The binder, a nanobody, covers a surface of a PqqD family protein from unclassified Acidobacteriota where helices meet the edge of a strand. Hydrophobic side chains line the space between the helices, and mostly acidic residues surround it.

Target sequence: MSAPAPVFWQKNPALAWREIDGETIIISPNDSVMHELNDTGSFLWKNIDGRKSAAELAELLVENYEVTPDIALSDTQALLEEMASRKLLVTVPATLGVSP

Starting nanobody sequence: QVQLVESGGGLVQAGGSLRLSCAASGLTDSIYSTAWFRRAPGKEREFVAAIEFRGGGTYYADSVKGRFTISRDHAKNTVSLQMNSLRPEDTAVYYCAARVKPSFFKEYPESLYDYWGQGTRVTVSA

Folding the sequences together gives this model.
């Protein structure tokens, strides 16, 4: 079955976060626990802006890290879903973010 | 499947050094991160150090920062832990562990690691 157009990802606007010395710290909205992102996480967080699909974010990983395109896509999809499950990200609805 | 084998443990005097190695075989391209954990007598297993294979980032428990260095040799499919300035409280069985599932966070619970070696014993005498 053909997949629909990819969705875009954005940071949860209710989230508290800050960058300290180039690293990203997120305060979880669920439990107020501070979470420190690793290097790859901070890179993706910086590039998540409501205008990029998982595939586009994965391309940035390929350009900046030693990773193959297939692995980068798989890693990015898994990471985005984990962040969304923790309410750190939301998707941009298809009617708002898609222009054929 | 991934198999991990540690080596390099032994007896050393306080202030000395050891280098542990973790040799990986099998589907090693699937590894996202390799870490070292340790279990001291009477204690729970604790995180020591990790290296990410995609970004090359290295991470350390506070108790070993500045003394231990984790590194990777891509050609030999090995990850090493250089342990300097050893103290008696570093005495433990050291385990190499690998995970295939990525993470965005500096979180290293044992449950995230899919493959484990059998461990190598390090004893640091006073």

All structures and outcomes here are computed, from assessment of predicted binding interfaces, and none is measured. In the starting complex, binder Phe104 and Phe105 in CDR3 occupy the hydrophobic patch, while the backbones of binder Phe104 and Lys106 pair with those of target Asn38 and Glu36. Each candidate is made from, and compared with, the best design so far, called the parent.

The first candidate carries Ser103→Asp in CDR3, where the serine's backbone hydrogen-bonds to target Asn38. On this prediction, the swap would make binding stronger, and it is carried forward. The backbone bond persists, and binder Tyr32 and Tyr59 gain hydrogen bonds to target Asp75 and Glu23, respectively, although some contacts elsewhere lapse. The aspartate gains no partner of its own, so its effect may be indirect, through the seating of the loop.

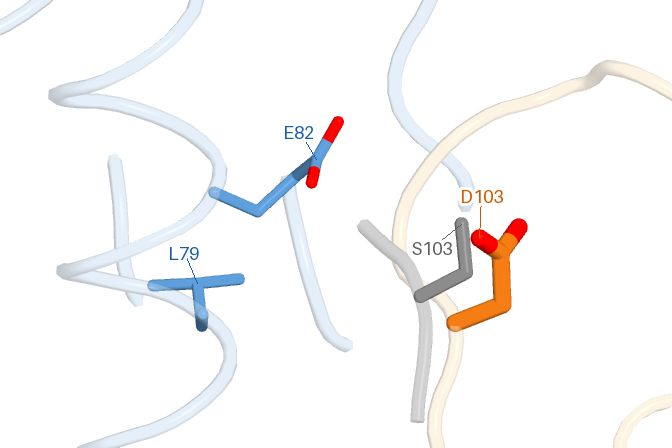
Ser103→Asp near target Leu79 and Glu82, with the old side chain gray, the new one orange and target residues blue. Each close-up shows one of several predicted models, with close polar atoms joined by dashes; only those that persist from model to model count as bonds in the text.

Arg54→Lys alters a CDR2 residue that rests against target Val67. The swap appears strongly detrimental to predicted binding, and the parent stays. The lysine lies against target Tyr65 and hydrogen-bonds to the backbone of target Glu66, while binder Tyr59 and Phe104 each lose some packing. Since the charge is unchanged, side-chain shape is the likelier cause.

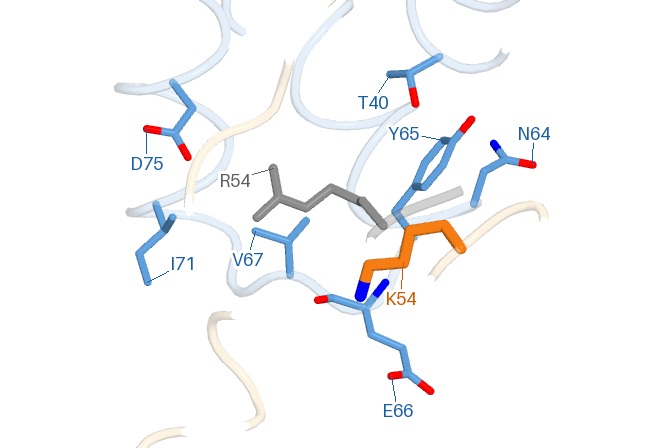
Arg54→Lys with target Tyr65, Glu66, Val67 and Asp75.

Tyr32→Leu + Tyr59→His replaces a CDR1 tyrosine bonded to target Asp75 and a CDR2 tyrosine that engages target Glu23, Asn38 and the Asp39 backbone. The pair is expected to leave the binder holding the target much less tightly, and is dropped. Neither new residue keeps a steady contact. Losing the tyrosines' reach and hydroxyl groups is a plausible cause, though the cost cannot be divided between the swaps.

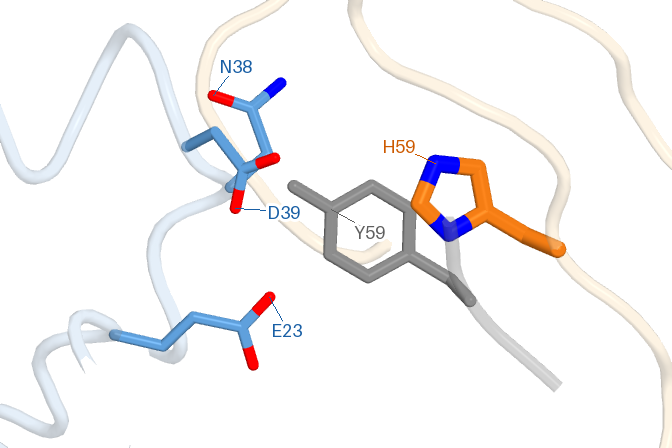
Tyr59→His with target Glu23, Asn38 and Asp39.

Gly57→Tyr adds a ring in CDR2, where the glycine only grazes target Asp39. On this prediction, the swap would make binding much weaker, so glycine stays. The new ring lies against target Asp39, and binder Tyr59 gives up target Glu23 for a hydrogen bond to that same aspartate. The added bulk may disturb a well-placed neighbor.

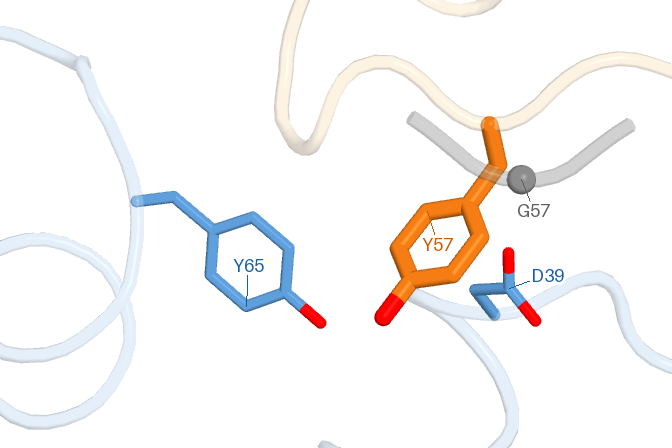
Gly57→Tyr beside target Asp39 and Tyr65.

Arg54→Ile puts a branched hydrocarbon in place of the arginine that meets target Val67. The swap appears beneficial to modelled binding, and this candidate becomes the parent. The isoleucine settles against target Tyr65. Lysine also reaches that ring and fares poorly, so the advantage probably lies in meeting it with a compact, nonpolar side chain.

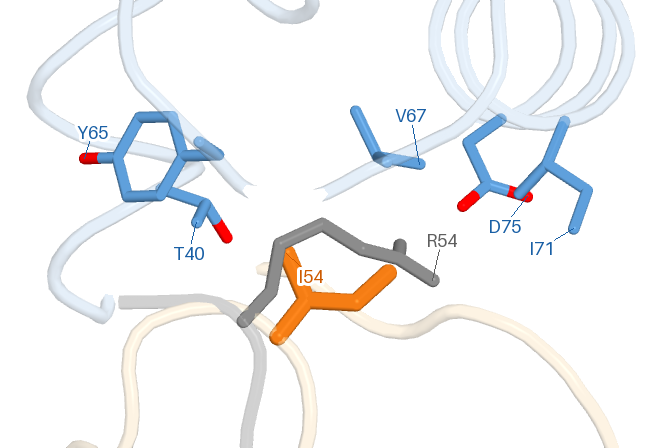
Arg54→Ile with target Thr40, Tyr65, Val67, Ile71 and Asp75.

Tyr32→Arg changes the CDR1 residue that leans on and hydrogen-bonds to target Asp75. In the model, the swap probably leaves the binder holding the target about as tightly, and the parent is retained. The arginine forms a salt bridge with the same aspartate, and binder Ile54 reaches target Val67. One polar interaction seems to replace another of similar worth.

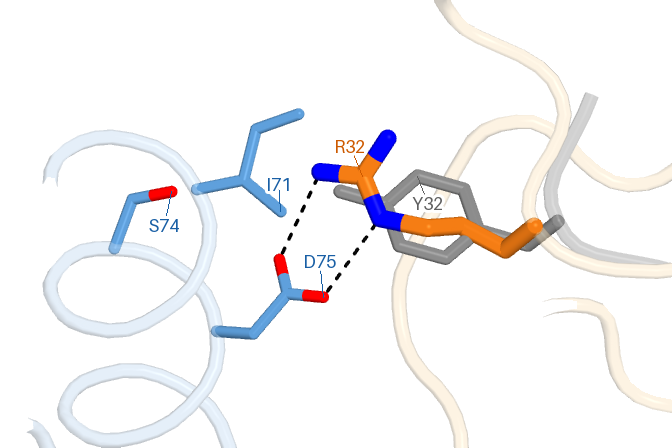
Tyr32→Arg with target Ile71, Ser74 and Asp75.

Pro102→Tyr + Phe104→Trp enlarges two CDR3 residues. The proline touches target Asp75, and the phenylalanine sits among target Thr40, Gly41, Asp75 and Leu79. On this prediction, the pair would make binding far weaker, and neither swap is kept. The tyrosine reaches target Leu61, and the tryptophan shifts toward target Leu44 and Met83 with its backbone bond intact, while binder Tyr32 and Phe105 lose some packing. Crowding is plausible, but either swap could be responsible.

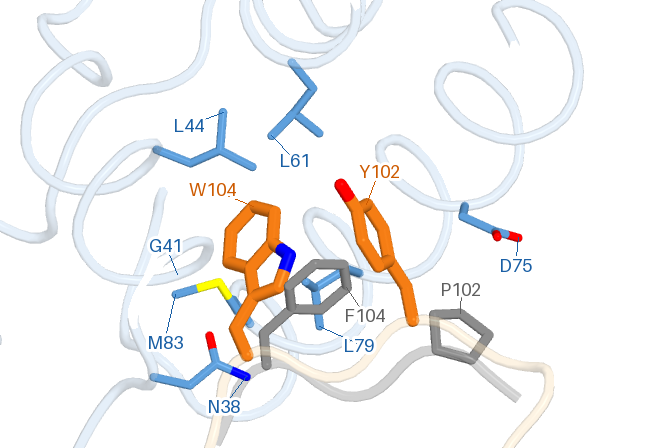
Pro102→Tyr + Phe104→Trp with target Leu44, Leu61, Asp75, Leu79 and Met83.

Glu52→Ile removes a CDR2 charge that has only marginal contact with target Asn38. The swap appears highly detrimental to computed binding, and the parent stands. The isoleucine is similarly peripheral, but binder Tyr32 loses its hydrogen bond to target Asp75, even as binder Ile54 picks up target Val67. The lost bond may contribute, since contacts at position 52 itself explain little.

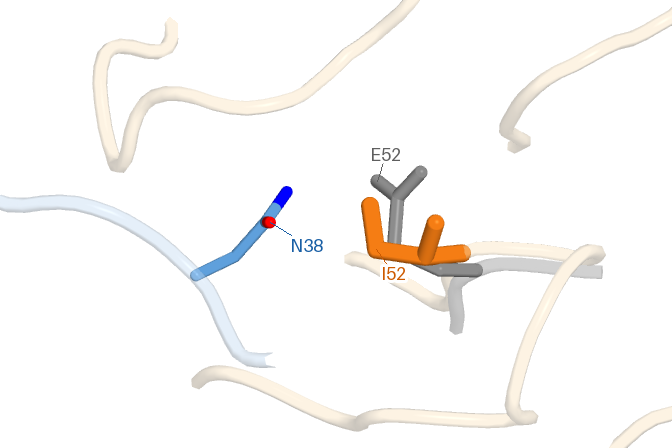
Glu52→Ile beside target Asn38.

Glu52→Asp shortens the same glutamate at the fringe of target Asn38 and keeps its charge. The swap is predicted to leave the binder attached less tightly, and is set aside. The aspartate gains a hydrogen bond to target Asn38, so the contacts do not account for the result.

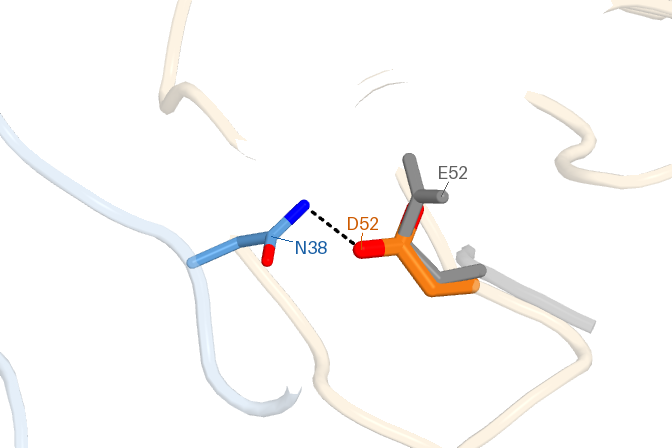
Glu52→Asp beside target Asn38.

Tyr32→Arg + Glu52→Ile combines two earlier swaps, replacing the tyrosine bonded to target Asp75 and the glutamate that skims target Asn38. On this prediction, the pair would make binding stronger, and both enter the parent. The arginine forms its salt bridge with target Asp75 and also lies along target Ile71, while the new isoleucine remains marginal. Binder Ile54 adds target Thr40 and Val67, and binder Pro102 adds target Ala78, though binder Phe105 leaves target Leu88. Singly, one swap is neutral and the other very costly, so the gain belongs to the combination. Perhaps arginine can hold the aspartate in an arrangement where tyrosine cannot.

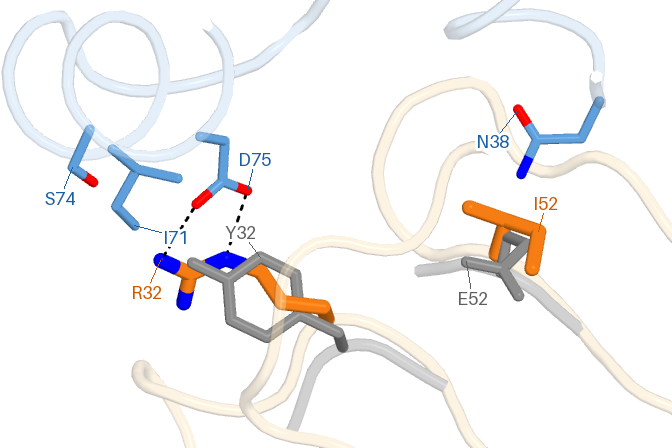
Tyr32→Arg + Glu52→Ile with target Asn38, Ile71, Ser74 and Asp75.

Phe105→Glu puts an acid in place of the CDR3 ring that contacts target Leu37, Leu79, Glu82 and Arg86. The swap appears detrimental to predicted binding and is not kept. The glutamate pairs with target Arg86, but binder Glu107 loses its own salt bridge to that residue, and the new charge sits close to target Glu82. Repulsion and reduced nonpolar contact probably outweigh a bridge that has merely changed hands.

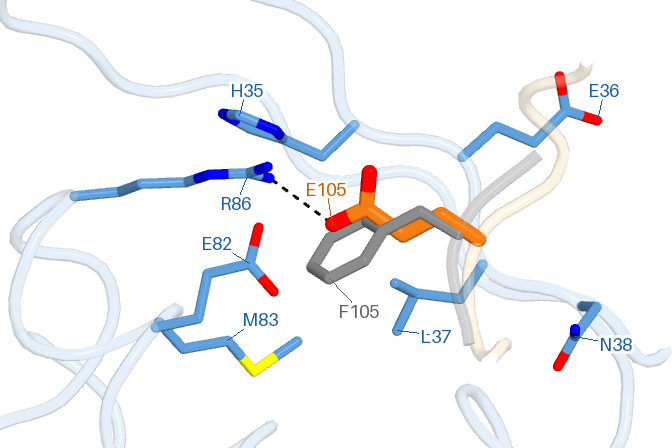
Phe105→Glu with target Leu37, Glu82 and Arg86.

Phe105→Thr trades the same ring, with its contacts to target Leu37, Leu79, Glu82 and Arg86, for a small neutral group. The swap is expected to leave the binder gripping less tightly, so phenylalanine remains. The threonine only brushes target Glu36, Leu37 and Asn38, and binder Glu107 again loses its bridge. Together, the two replacements suggest that this site needs a large hydrophobic surface.

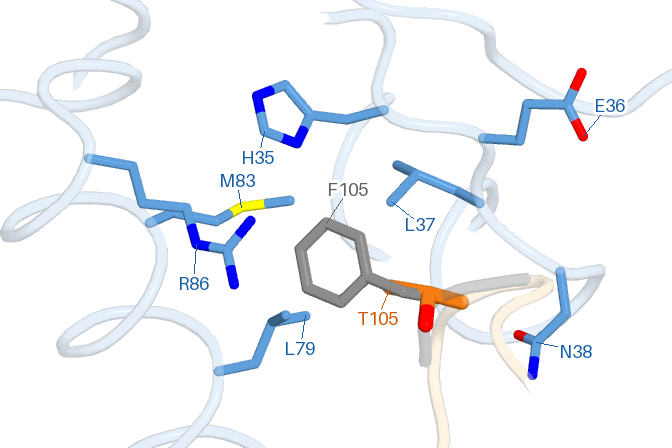
Phe105→Thr with target Glu36, Leu37, Asn38, Leu79 and Arg86.

Gly55→Asn adds a side chain in CDR2, where the glycine scarcely meets target Thr40 and Tyr65. On this prediction, the swap would make binding weaker, and the parent is unchanged. The asparagine contacts both residues and hydrogen-bonds to target Asp39. These gains do not explain the decline, although the loop may accommodate a small residue more easily.

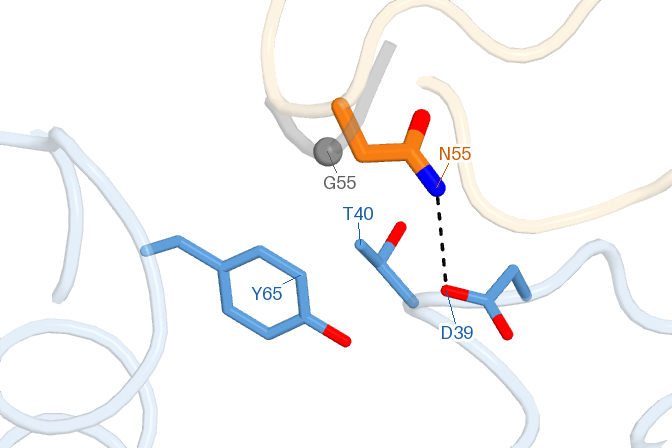
Gly55→Asn with target Asp39, Thr40 and Tyr65.

Gly55→Ser places a smaller polar group at that glycine, on the edge of target Thr40 and Tyr65. The swap appears inconsequential for modelled binding and is not carried forward. The serine hydrogen-bonds to target Asp39 and touches target Tyr65, while binder Arg32 loses packing against target Asp75. Gains and losses may cancel, and the result fits a tolerance for small residues.

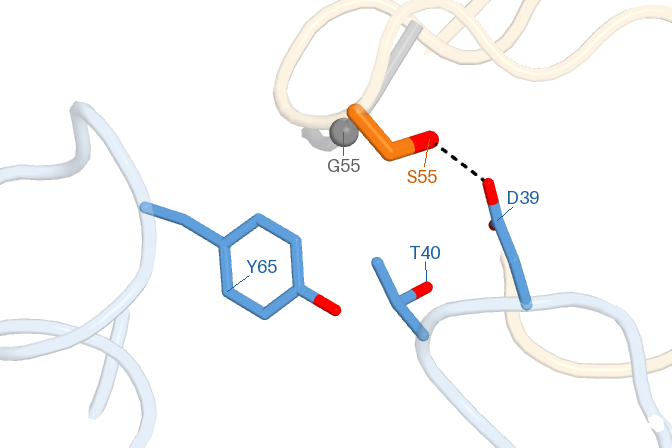
Gly55→Ser with target Asp39, Thr40 and Tyr65.

Ile52→Glu + Pro102→Phe restores the acid at the margin of target Asn38 and replaces the proline lying against target Asp75 and Ala78. By computation, the pair probably leaves the binder holding the target far less tightly, and it is dropped. The glutamate makes little contact, the new ring keeps only target Asp75, and binder Phe104 and Phe105 lose target Asp75 and Leu79, respectively. Removing the proline may unsettle CDR3, but neither swap is tested alone in this parent.

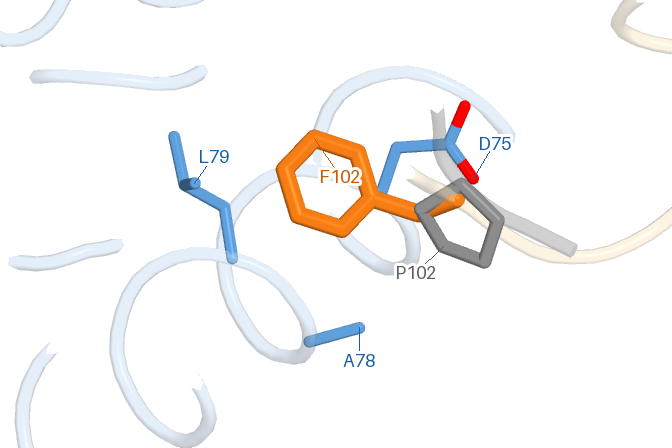
Pro102→Phe with target Asp75, Ala78 and Leu79.

Phe104→Met substitutes a flexible nonpolar chain for the CDR3 ring seated among target Thr40, Gly41, Leu44, Asp75 and Leu79. On this prediction, the swap would make binding weaker, and phenylalanine stays. The methionine keeps the backbone bond to target Asn38, still touches target Gly41 and Leu79 and reaches target Met83, but gives up target Thr40, Leu44 and Asp75. A slender chain probably fills this space less fully than the ring does.

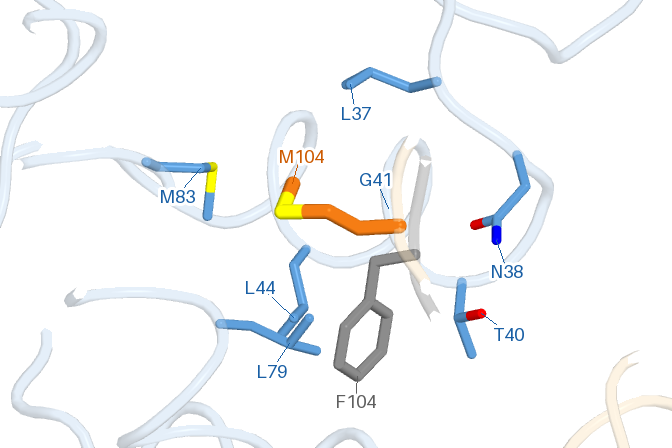
Phe104→Met with target Asn38, Thr40, Gly41, Leu44, Leu79 and Met83.

Ile54→Lys + Pro102→Lys introduces positive charges where the isoleucine meets target Thr40, Tyr65 and Val67 and the proline meets target Asp75 and Ala78. The pair appears strongly detrimental to predicted binding, and the parent is kept. The binder cannot be placed reliably on the target, so no new contacts can be assigned. Long, charged side chains may suit these packing sites poorly despite the nearby acids, though their separate effects are unknown.

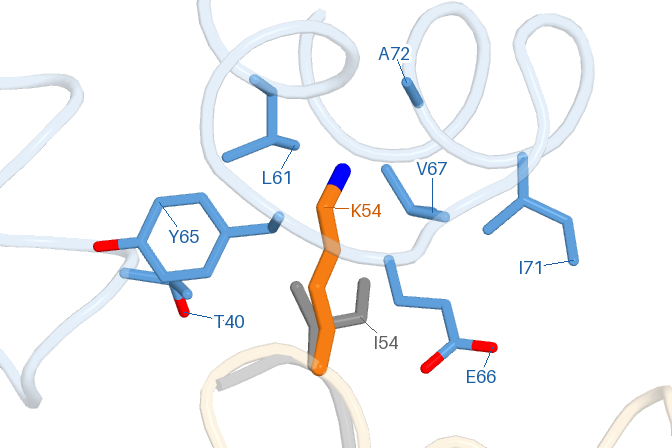
Ile54→Lys, with the variant laid onto the parent's pose, near target Thr40, Tyr65 and Val67.

The best design overall carries Tyr32→Arg + Glu52→Ile + Arg54→Ile + Ser103→Asp. It is predicted to bind far better than the starting nanobody, and its interface is modelled with confidence.

Final nanobody sequence: QVQLVESGGGLVQAGGSLRLSCAASGLTDSIRSTAWFRRAPGKEREFVAAIIFIGGGTYYADSVKGRFTISRDHAKNTVSLQMNSLRPEDTAVYYCAARVKPDFFKEYPESLYDYWGQGTRVTVSA

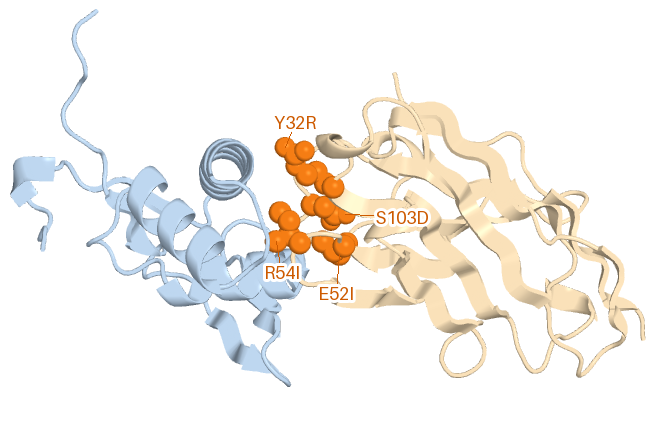
The final complex, with the target pale blue, the binder pale orange and the side chains that differ from the start as orange spheres.

Against this target, the predictions favor a CDR3 that pairs its backbone with target Glu36 and Asn38 and fills the hydrophobic patch with phenylalanines at binder positions 104 and 105. Proline at 102 and aspartate at 103 accompany this arrangement, while binder Lys106 and Glu107 form salt bridges with target Glu23 and Arg86, although neither is varied here. Outside CDR3, the preferred binder has a compact hydrophobe at 54 against target Tyr65 and Val67, a tyrosine at 59 reaching target Glu23, and an arginine at 32 facing target Asp75, which helps when joined by isoleucine at 52.

The predictions disfavor lysine at binder position 54, methionine at 104, small or acidic residues at 105, and asparagine or tyrosine in place of the glycines at 55 and 57, respectively. Every candidate that replaces binder Pro102 fares much worse, though always alongside another swap. An added hydrogen bond or salt bridge is not enough by itself to improve predicted binding, so each swap is best judged together with its effects on neighboring contacts.